# Interface substitutions in a minibinder against an IrrE N-terminal-like domain

Target, an IrrE N-terminal-like domain-containing protein from Thiotrichales: MPSSDTTNVLRLSEVSSVELKSLLEKYDLQLIISPLNEAIPGSFWGDEEAGLIHNKVYARLDTPIHSIFHESCHFICMTQARREQLHTNAGGTQDEENAVCYLQLLLCNEIGAITAEKMMGDMDTWGYNFMLGSCRAWFEQDAKDSSQWLIDHKIISNDETPTYLLRQ

Starting minibinder: MTPDERYLRDLWDRMRPLAERGEQNSEEFRSLTREFFAFLNEHPELLPYAYRMQSPEQYRQFLRRYRAWLAAQ

The site centred on a target loop carrying the aromatic Phe44 and Trp45, followed by the acidic Asp47, Glu48 and Glu49. The binder's first two helices met the aromatic pair, while its fourth helix reached from Trp45 toward the target's His74, Glu97 and Tyr128.

All structures and binding effects described here were computed, not measured. Each step was compared with the baseline, the best design up to that point. Substituted positions always belong to the binder.

## P56D, R60M and F62L

In helix 4, Pro56 rested against the target's Glu97, Arg60 against its Gly127 and Tyr128, and Phe62 against its Trp45. Replacing all three was predicted to diminish binding greatly. The variant could not be placed reliably, possibly because it added an acid and removed a positive charge near an acidic surface.

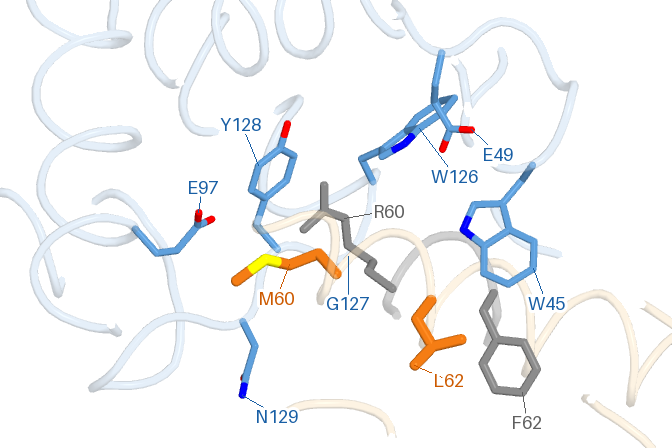
R60M and F62L near target Trp45, Glu97 and Tyr128, with old side chains gray, new ones orange and target residues blue. In every panel, a dashed line is a polar contact in that particular model; the text counts only contacts that most of the models share.

## Q24H, Q58E and F62L

Loop residue Gln24 hydrogen-bonded to the target backbone at Ile40 and Ser43. Gln58 made a backbone hydrogen bond to target Trp45, which Phe62 also touched. Predicted affinity decreased sharply, and no dependable complex emerged. Histidine may not reproduce glutamine's bonding geometry, though its effect was not isolated.

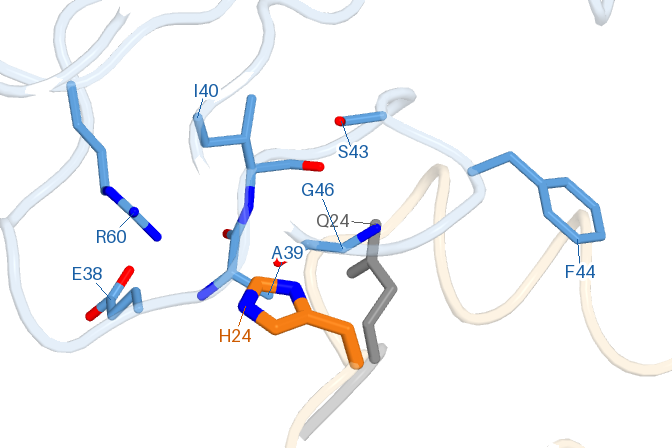
Q24H laid onto the earlier pose, beside target Ile40, Ser43 and Phe44.

## E20D, Q61F and R65F

Glu20 in helix 1 hydrogen-bonded to target His87. In helix 4, Gln61 bonded to target Glu49 and Arg65 formed a salt bridge with target Asp47. By the model, this variant was far less likely to bind. Its position was uncertain, but phenyl rings would be poor partners for those two carboxylates.

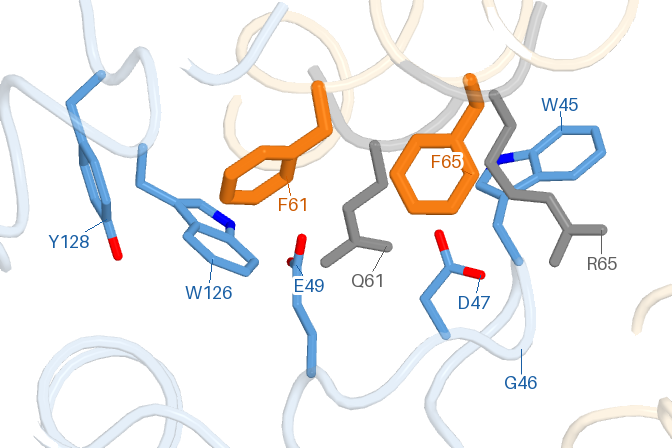
Q61F and R65F laid onto the earlier pose, near target Trp45, Asp47 and Glu49.

## W12N, Q54D and A68S

Trp12 in helix 1 covered the target's Phe44 and Trp45, and loop residue Gln54 hydrogen-bonded to the latter. Ala68 had no steady contact. The set was predicted to be very damaging. Asn12 reached only Phe44, Asp54 grazed target Asn89, and Ser68 stayed free, so losing both links to Trp45 is a plausible cause.

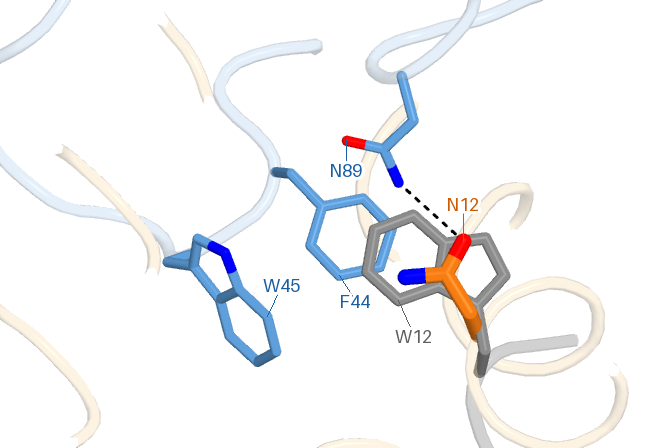
W12N with target Phe44, Trp45 and Asn89.

## F36W, Q61N and F62M

Phe36 in helix 2 joined Gln61 and Phe62 around target Trp45, with Gln61 also bonding to target Glu49. These substitutions were expected to reduce affinity severely. No trustworthy arrangement was found, and reshaping so much of the pocket at once may have spoiled its fit around the indole ring.

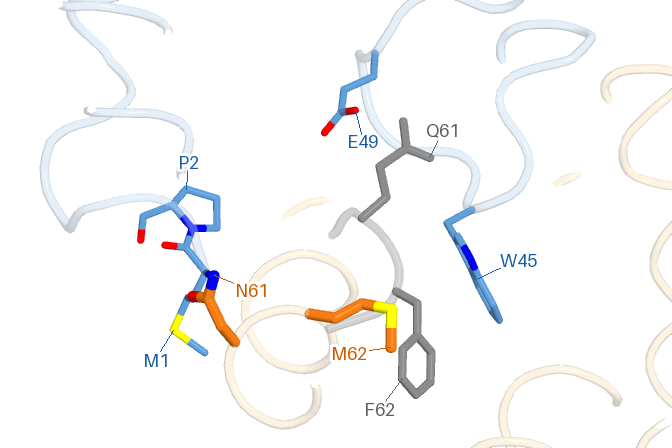
Q61N and F62M laid onto the earlier pose, near target Trp45 and Glu49.

## A19S, N25R and R65K

Ala19 in helix 1 touched target Phe44 and shared a backbone hydrogen bond with target Gly42. Loop residue Asn25 skimmed the target's Asn37 to Ala39, while Arg65 bonded to its Trp45 backbone and paired with its Asp47. Predicted affinity increased, and this variant became the baseline.

Ser19 and Arg25 hydrogen-bonded to the target backbone at Phe44 and Asn37 respectively, although Arg25 lay near the target's like-charged Arg60. Lys65 kept the salt bridge. Binder Gln24 traded its bond to target Ile40 for one to Phe44, and Trp45 gained contact with binder Gln24 and Phe29 while losing binder Phe36. Better pairing with the loop's exposed backbone may explain the gain, but no single substitution can be credited.

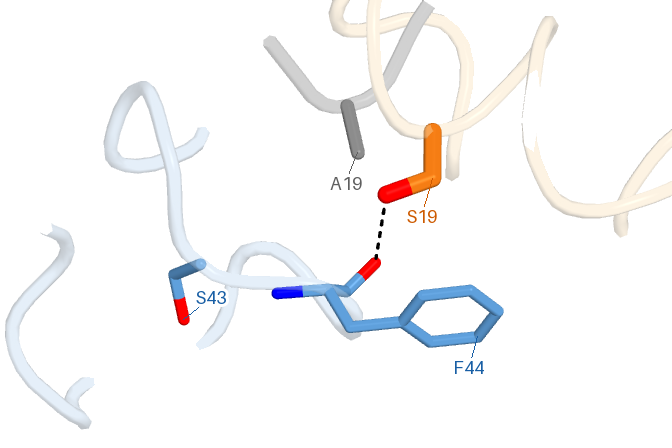
A19S beside target Ser43 and Phe44.

## R25M, Y51F and Q61L

Arg25 bonded to the target's Asn37 backbone, Tyr51 in helix 3 brushed its Gln94, and Gln61 lay against its Glu49. The combination was predicted to diminish binding markedly. Met25 only grazed target Ala39, Leu61 scarcely reached Glu49, and Phe51 had no steady partner. Nonpolar side chains probably suited these polar surroundings poorly.

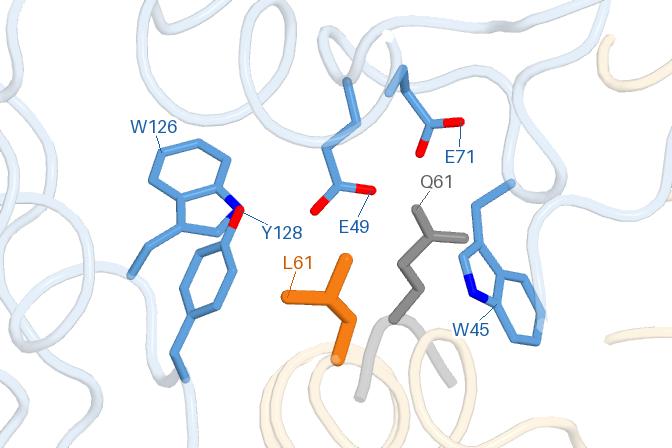
Q61L with target Trp45, Glu49 and Tyr128.

## R25E, Q61N and R64Q

Arg25 and Gln61 met the target's Asn37 and Glu49, and Arg64 in helix 4 leaned on its Trp126. The model rated the variant much less likely to bind. The binder shifted, and although Asn61 hydrogen-bonded to Glu49, Glu25 and Gln64 made no lasting contact. Losing both arginines may have outweighed the new bond.

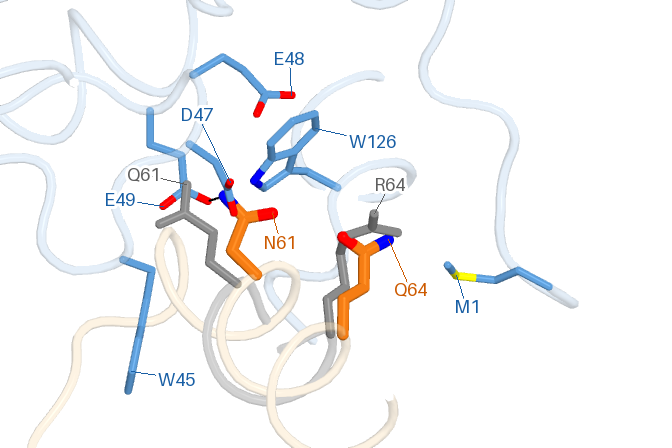
Q61N and R64Q near target Asp47, Glu49 and Trp126, with the old binder laid onto the new pose.

## S19I, G22W and E57Q

Ser19 bonded to the target's Phe44 backbone, and loop residue Gly22 skimmed its Ala39. Glu57 in helix 4 hydrogen-bonded to target His74, close to the target acids Glu71 and Glu97. A large decrease in predicted affinity followed.

Trp22 reached the target's Pro41, Gly42 and Ile53, and Gln57 bonded to Glu71 instead of His74. Ile19 lacked the serine's hydrogen bond, and binder Met15 and Phe29 left Phe44. The new contacts apparently did not compensate for a loosened core.

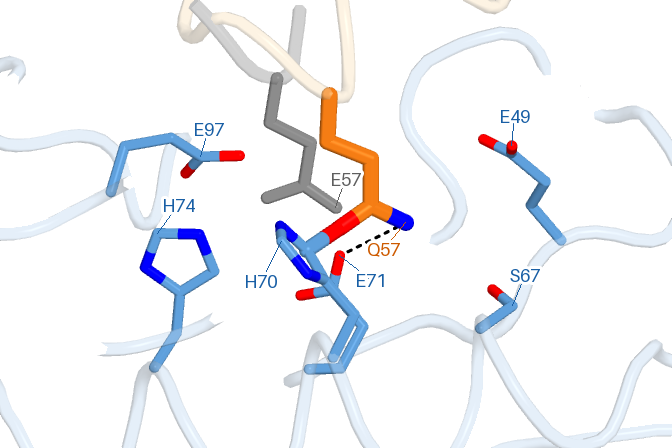
E57Q among target His70, Glu71, His74 and Glu97.

## S55P, E57Y and F62L

Ser55, just before helix 4, touched the target's Gly91, Glu57 engaged its His70 and His74, and Phe62 only brushed its Trp45. This trio was predicted to be highly damaging. In a shifted pose, Pro55 lost contact, Tyr57 lay against target Leu52, Glu71 and His74, and Leu62 met Trp45. Binder Gln24 and Arg25 lost their bonds to target Ser43 and Asn37, which may account for the decline.

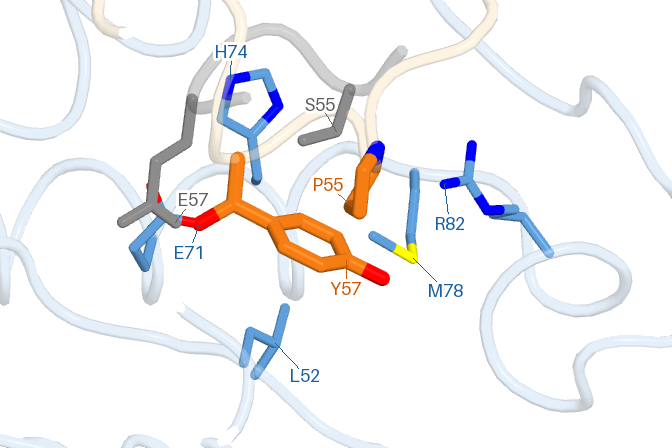
E57Y and S55P with target Leu52, Glu71 and His74, the old binder laid onto the new pose.

## W12Y, F29S and R64F

Trp12 and helix 2's Phe29 each touched both Phe44 and Trp45 of the target, while Arg64 met its Trp126. The changes were expected to reduce affinity substantially. The binder moved: Tyr12 kept only Phe44, Ser29 had no steady contact, and Phe64 met target Pro2. The smaller residues at 12 and 29 probably left the aromatic pair poorly covered.

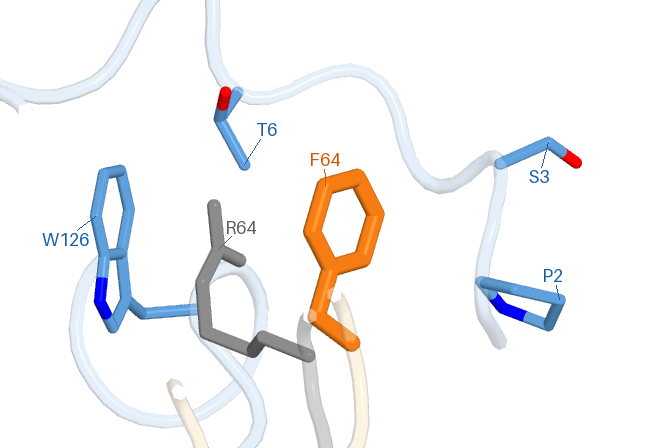
R64F with target Pro2 and Trp126.

## R16M, S19I and Q24E

Arg16 in helix 1 grazed target Phe44, whose backbone hydrogen-bonded with both Ser19 and Gln24. Binding became far less likely in the model, which gave no reliable placement. Isoleucine and charged glutamate have no side-chain hydrogen-bond donor, so the hold on that backbone may have been lost.

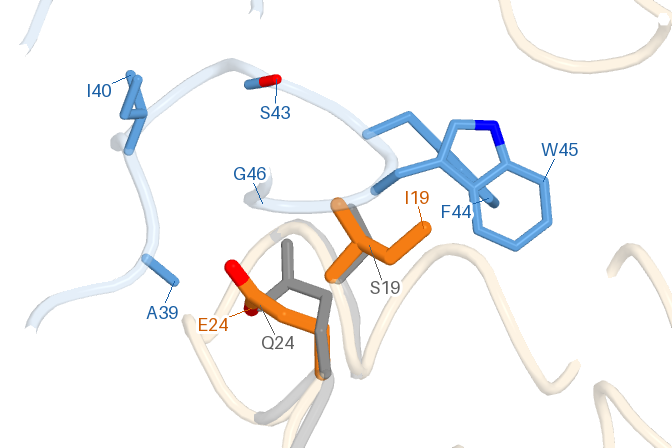
Q24E and S19I laid onto the earlier pose, beside target Ser43, Phe44 and Trp45.

## Q24K, Y51N and R60N

Gln24 bonded to the target backbone at Ser43 and Phe44, and Tyr51 skimmed target Gln94. Binder Arg60 hydrogen-bonded to the target's His70 and formed a salt bridge with its Glu97. Predicted affinity fell steeply, and the modelled contacts were too uncertain to read. Lysine lacks glutamine's amide, and asparagine is neutral and probably too short to replace arginine.

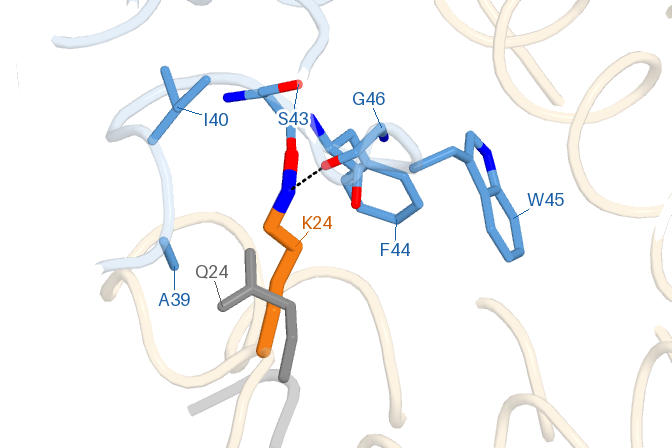
Q24K with target Ser43, Phe44 and Gly46.

## R16E, F62M and A68L

Arg16 and Phe62 made only glancing contact with the target's Phe44 and Trp45 respectively, and Ala68 in helix 4 had no steady partner. The set was predicted to be advantageous and was carried forward as the baseline.

Glu16 now rested against Phe44 and Met62 against Trp45, while Leu68 stayed off the target. Flexible methionine may follow the indole surface more closely than a rigid ring. However, F62M had also appeared in an unfavorable combination, so its own contribution remained unresolved.

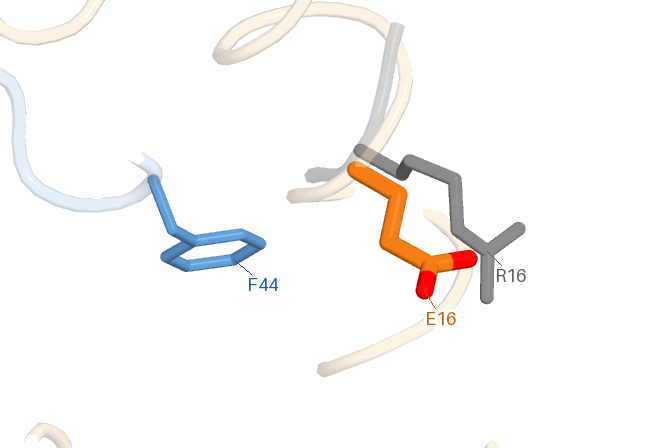
R16E beside target Phe44.

## R25V, F29M and K65F

Arg25 engaged the target's Asn37 and Glu38, Phe29 its aromatic pair, and Lys65 its Trp45 and Asp47. Replacing them was predicted to diminish binding drastically. No credible pose was obtained, perhaps because a hydrogen bond, a core ring and a salt bridge were removed together.

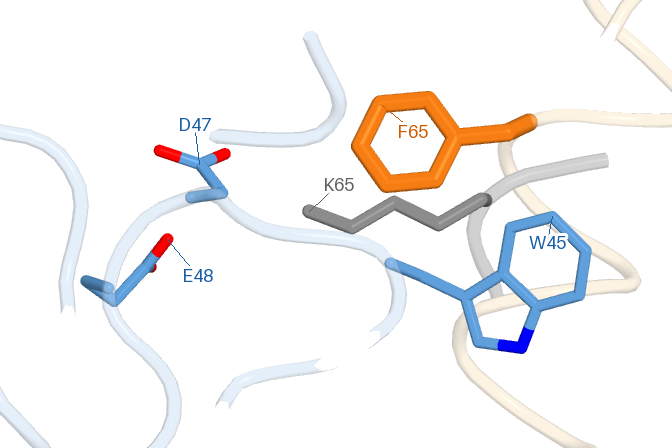
K65F with target Trp45, Asp47 and Glu48.

## F29V, R64K and K65R

Phe29 lay against the target's Phe44 and Trp45, Arg64 touched its Trp126, and Lys65 paired with its Asp47. Affinity was expected to drop considerably. The pose shifted, leaving Val29 and Lys64 without steady contacts, and Arg65 bonded to the Trp45 backbone with no salt bridge. Since Arg65 had made that bridge in the starting design, its loss may reflect the shift.

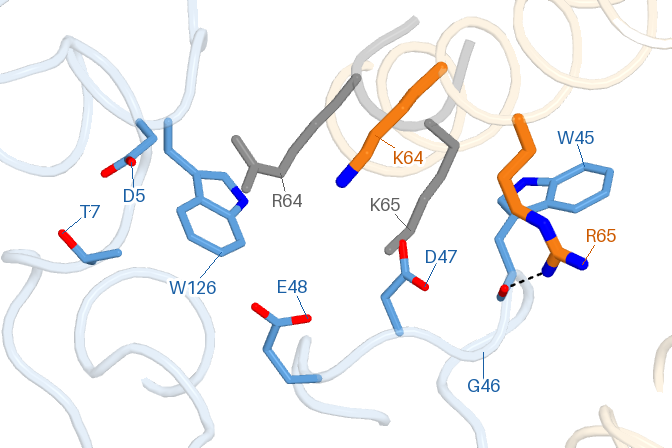
K65R and R64K near target Trp45, Asp47 and Trp126.

## E20D, F29L and R60K

Glu20 touched the target's Thr88, Phe29 its aromatic pair, and binder Arg60 its His70, Glu97, Gly127 and Tyr128. By the model, the result was much less likely to bind, and its placement was unresolved. Leucine preserves hydrophobicity and lysine preserves charge, but the flat phenyl and guanidinium groups may have mattered too.

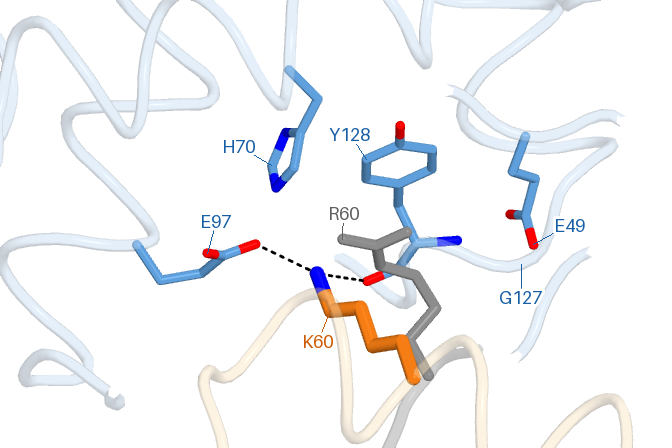
R60K with target His70, Glu97 and Tyr128.

## E20L, Q24F and E57D

Glu20 rested on the target's Thr88, Gln24 bonded to its Ser43 and Phe44 backbone, and Glu57 to its His74. The substitutions were predicted to be severely damaging. Leu20 met target His87, and Asp57 bonded to target His70. Phe24 spread across the target loop without hydrogen bonds, while binder Met15 lost Phe44 and binder Phe29 lost both aromatic partners. The bulky ring may have crowded them out.

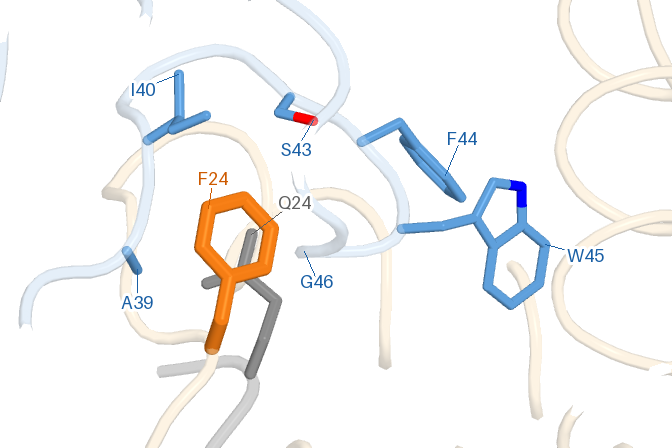
Q24F against target Ala39, Ser43, Phe44 and Trp45.

## The design with R16E, A19S, N25R, F62M, R65K and A68L

Best design overall: MTPDERYLRDLWDRMEPLSERGEQRSEEFRSLTREFFAFLNEHPELLPYAYRMQSPEQYRQMLRKYRLWLAAQ

Its predicted affinity was far above that of the starting design, and its interface was modelled with confidence.

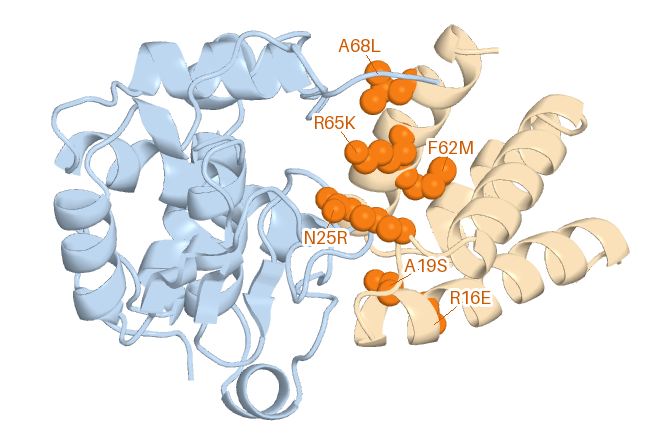
The final complex, with the target pale blue, the binder pale orange and side chains that differ from the start as orange spheres.

## What the predictions favor

Because substitutions always came in groups, preferences at single positions are inferences. The predictions favor a hydrophobic cradle for the target's Phe44 and Trp45, built from binder Trp12, Met15, Phe29, Thr33, Phe37 and Met62, with large aromatics at 12 and 29. Beside it, they favor side chains that hydrogen-bond to the target loop's backbone: a small hydroxyl at 19, glutamine at 24 and arginine at 25.

Along binder helix 4, they favor Arg60 and Lys65 opposite the target's Glu97 and Asp47, Arg64 against its Trp126, Gln61 beside its Glu49, and Glu57 bonded to its His74 despite the nearby acids. They argue against shrinking the aromatics at 12 and 29, putting hydrophobic groups at 19, 24, 25, 61 or 65 in place of these polar ones, and adding bulk at the rim at the expense of contact with the target's aromatic pair.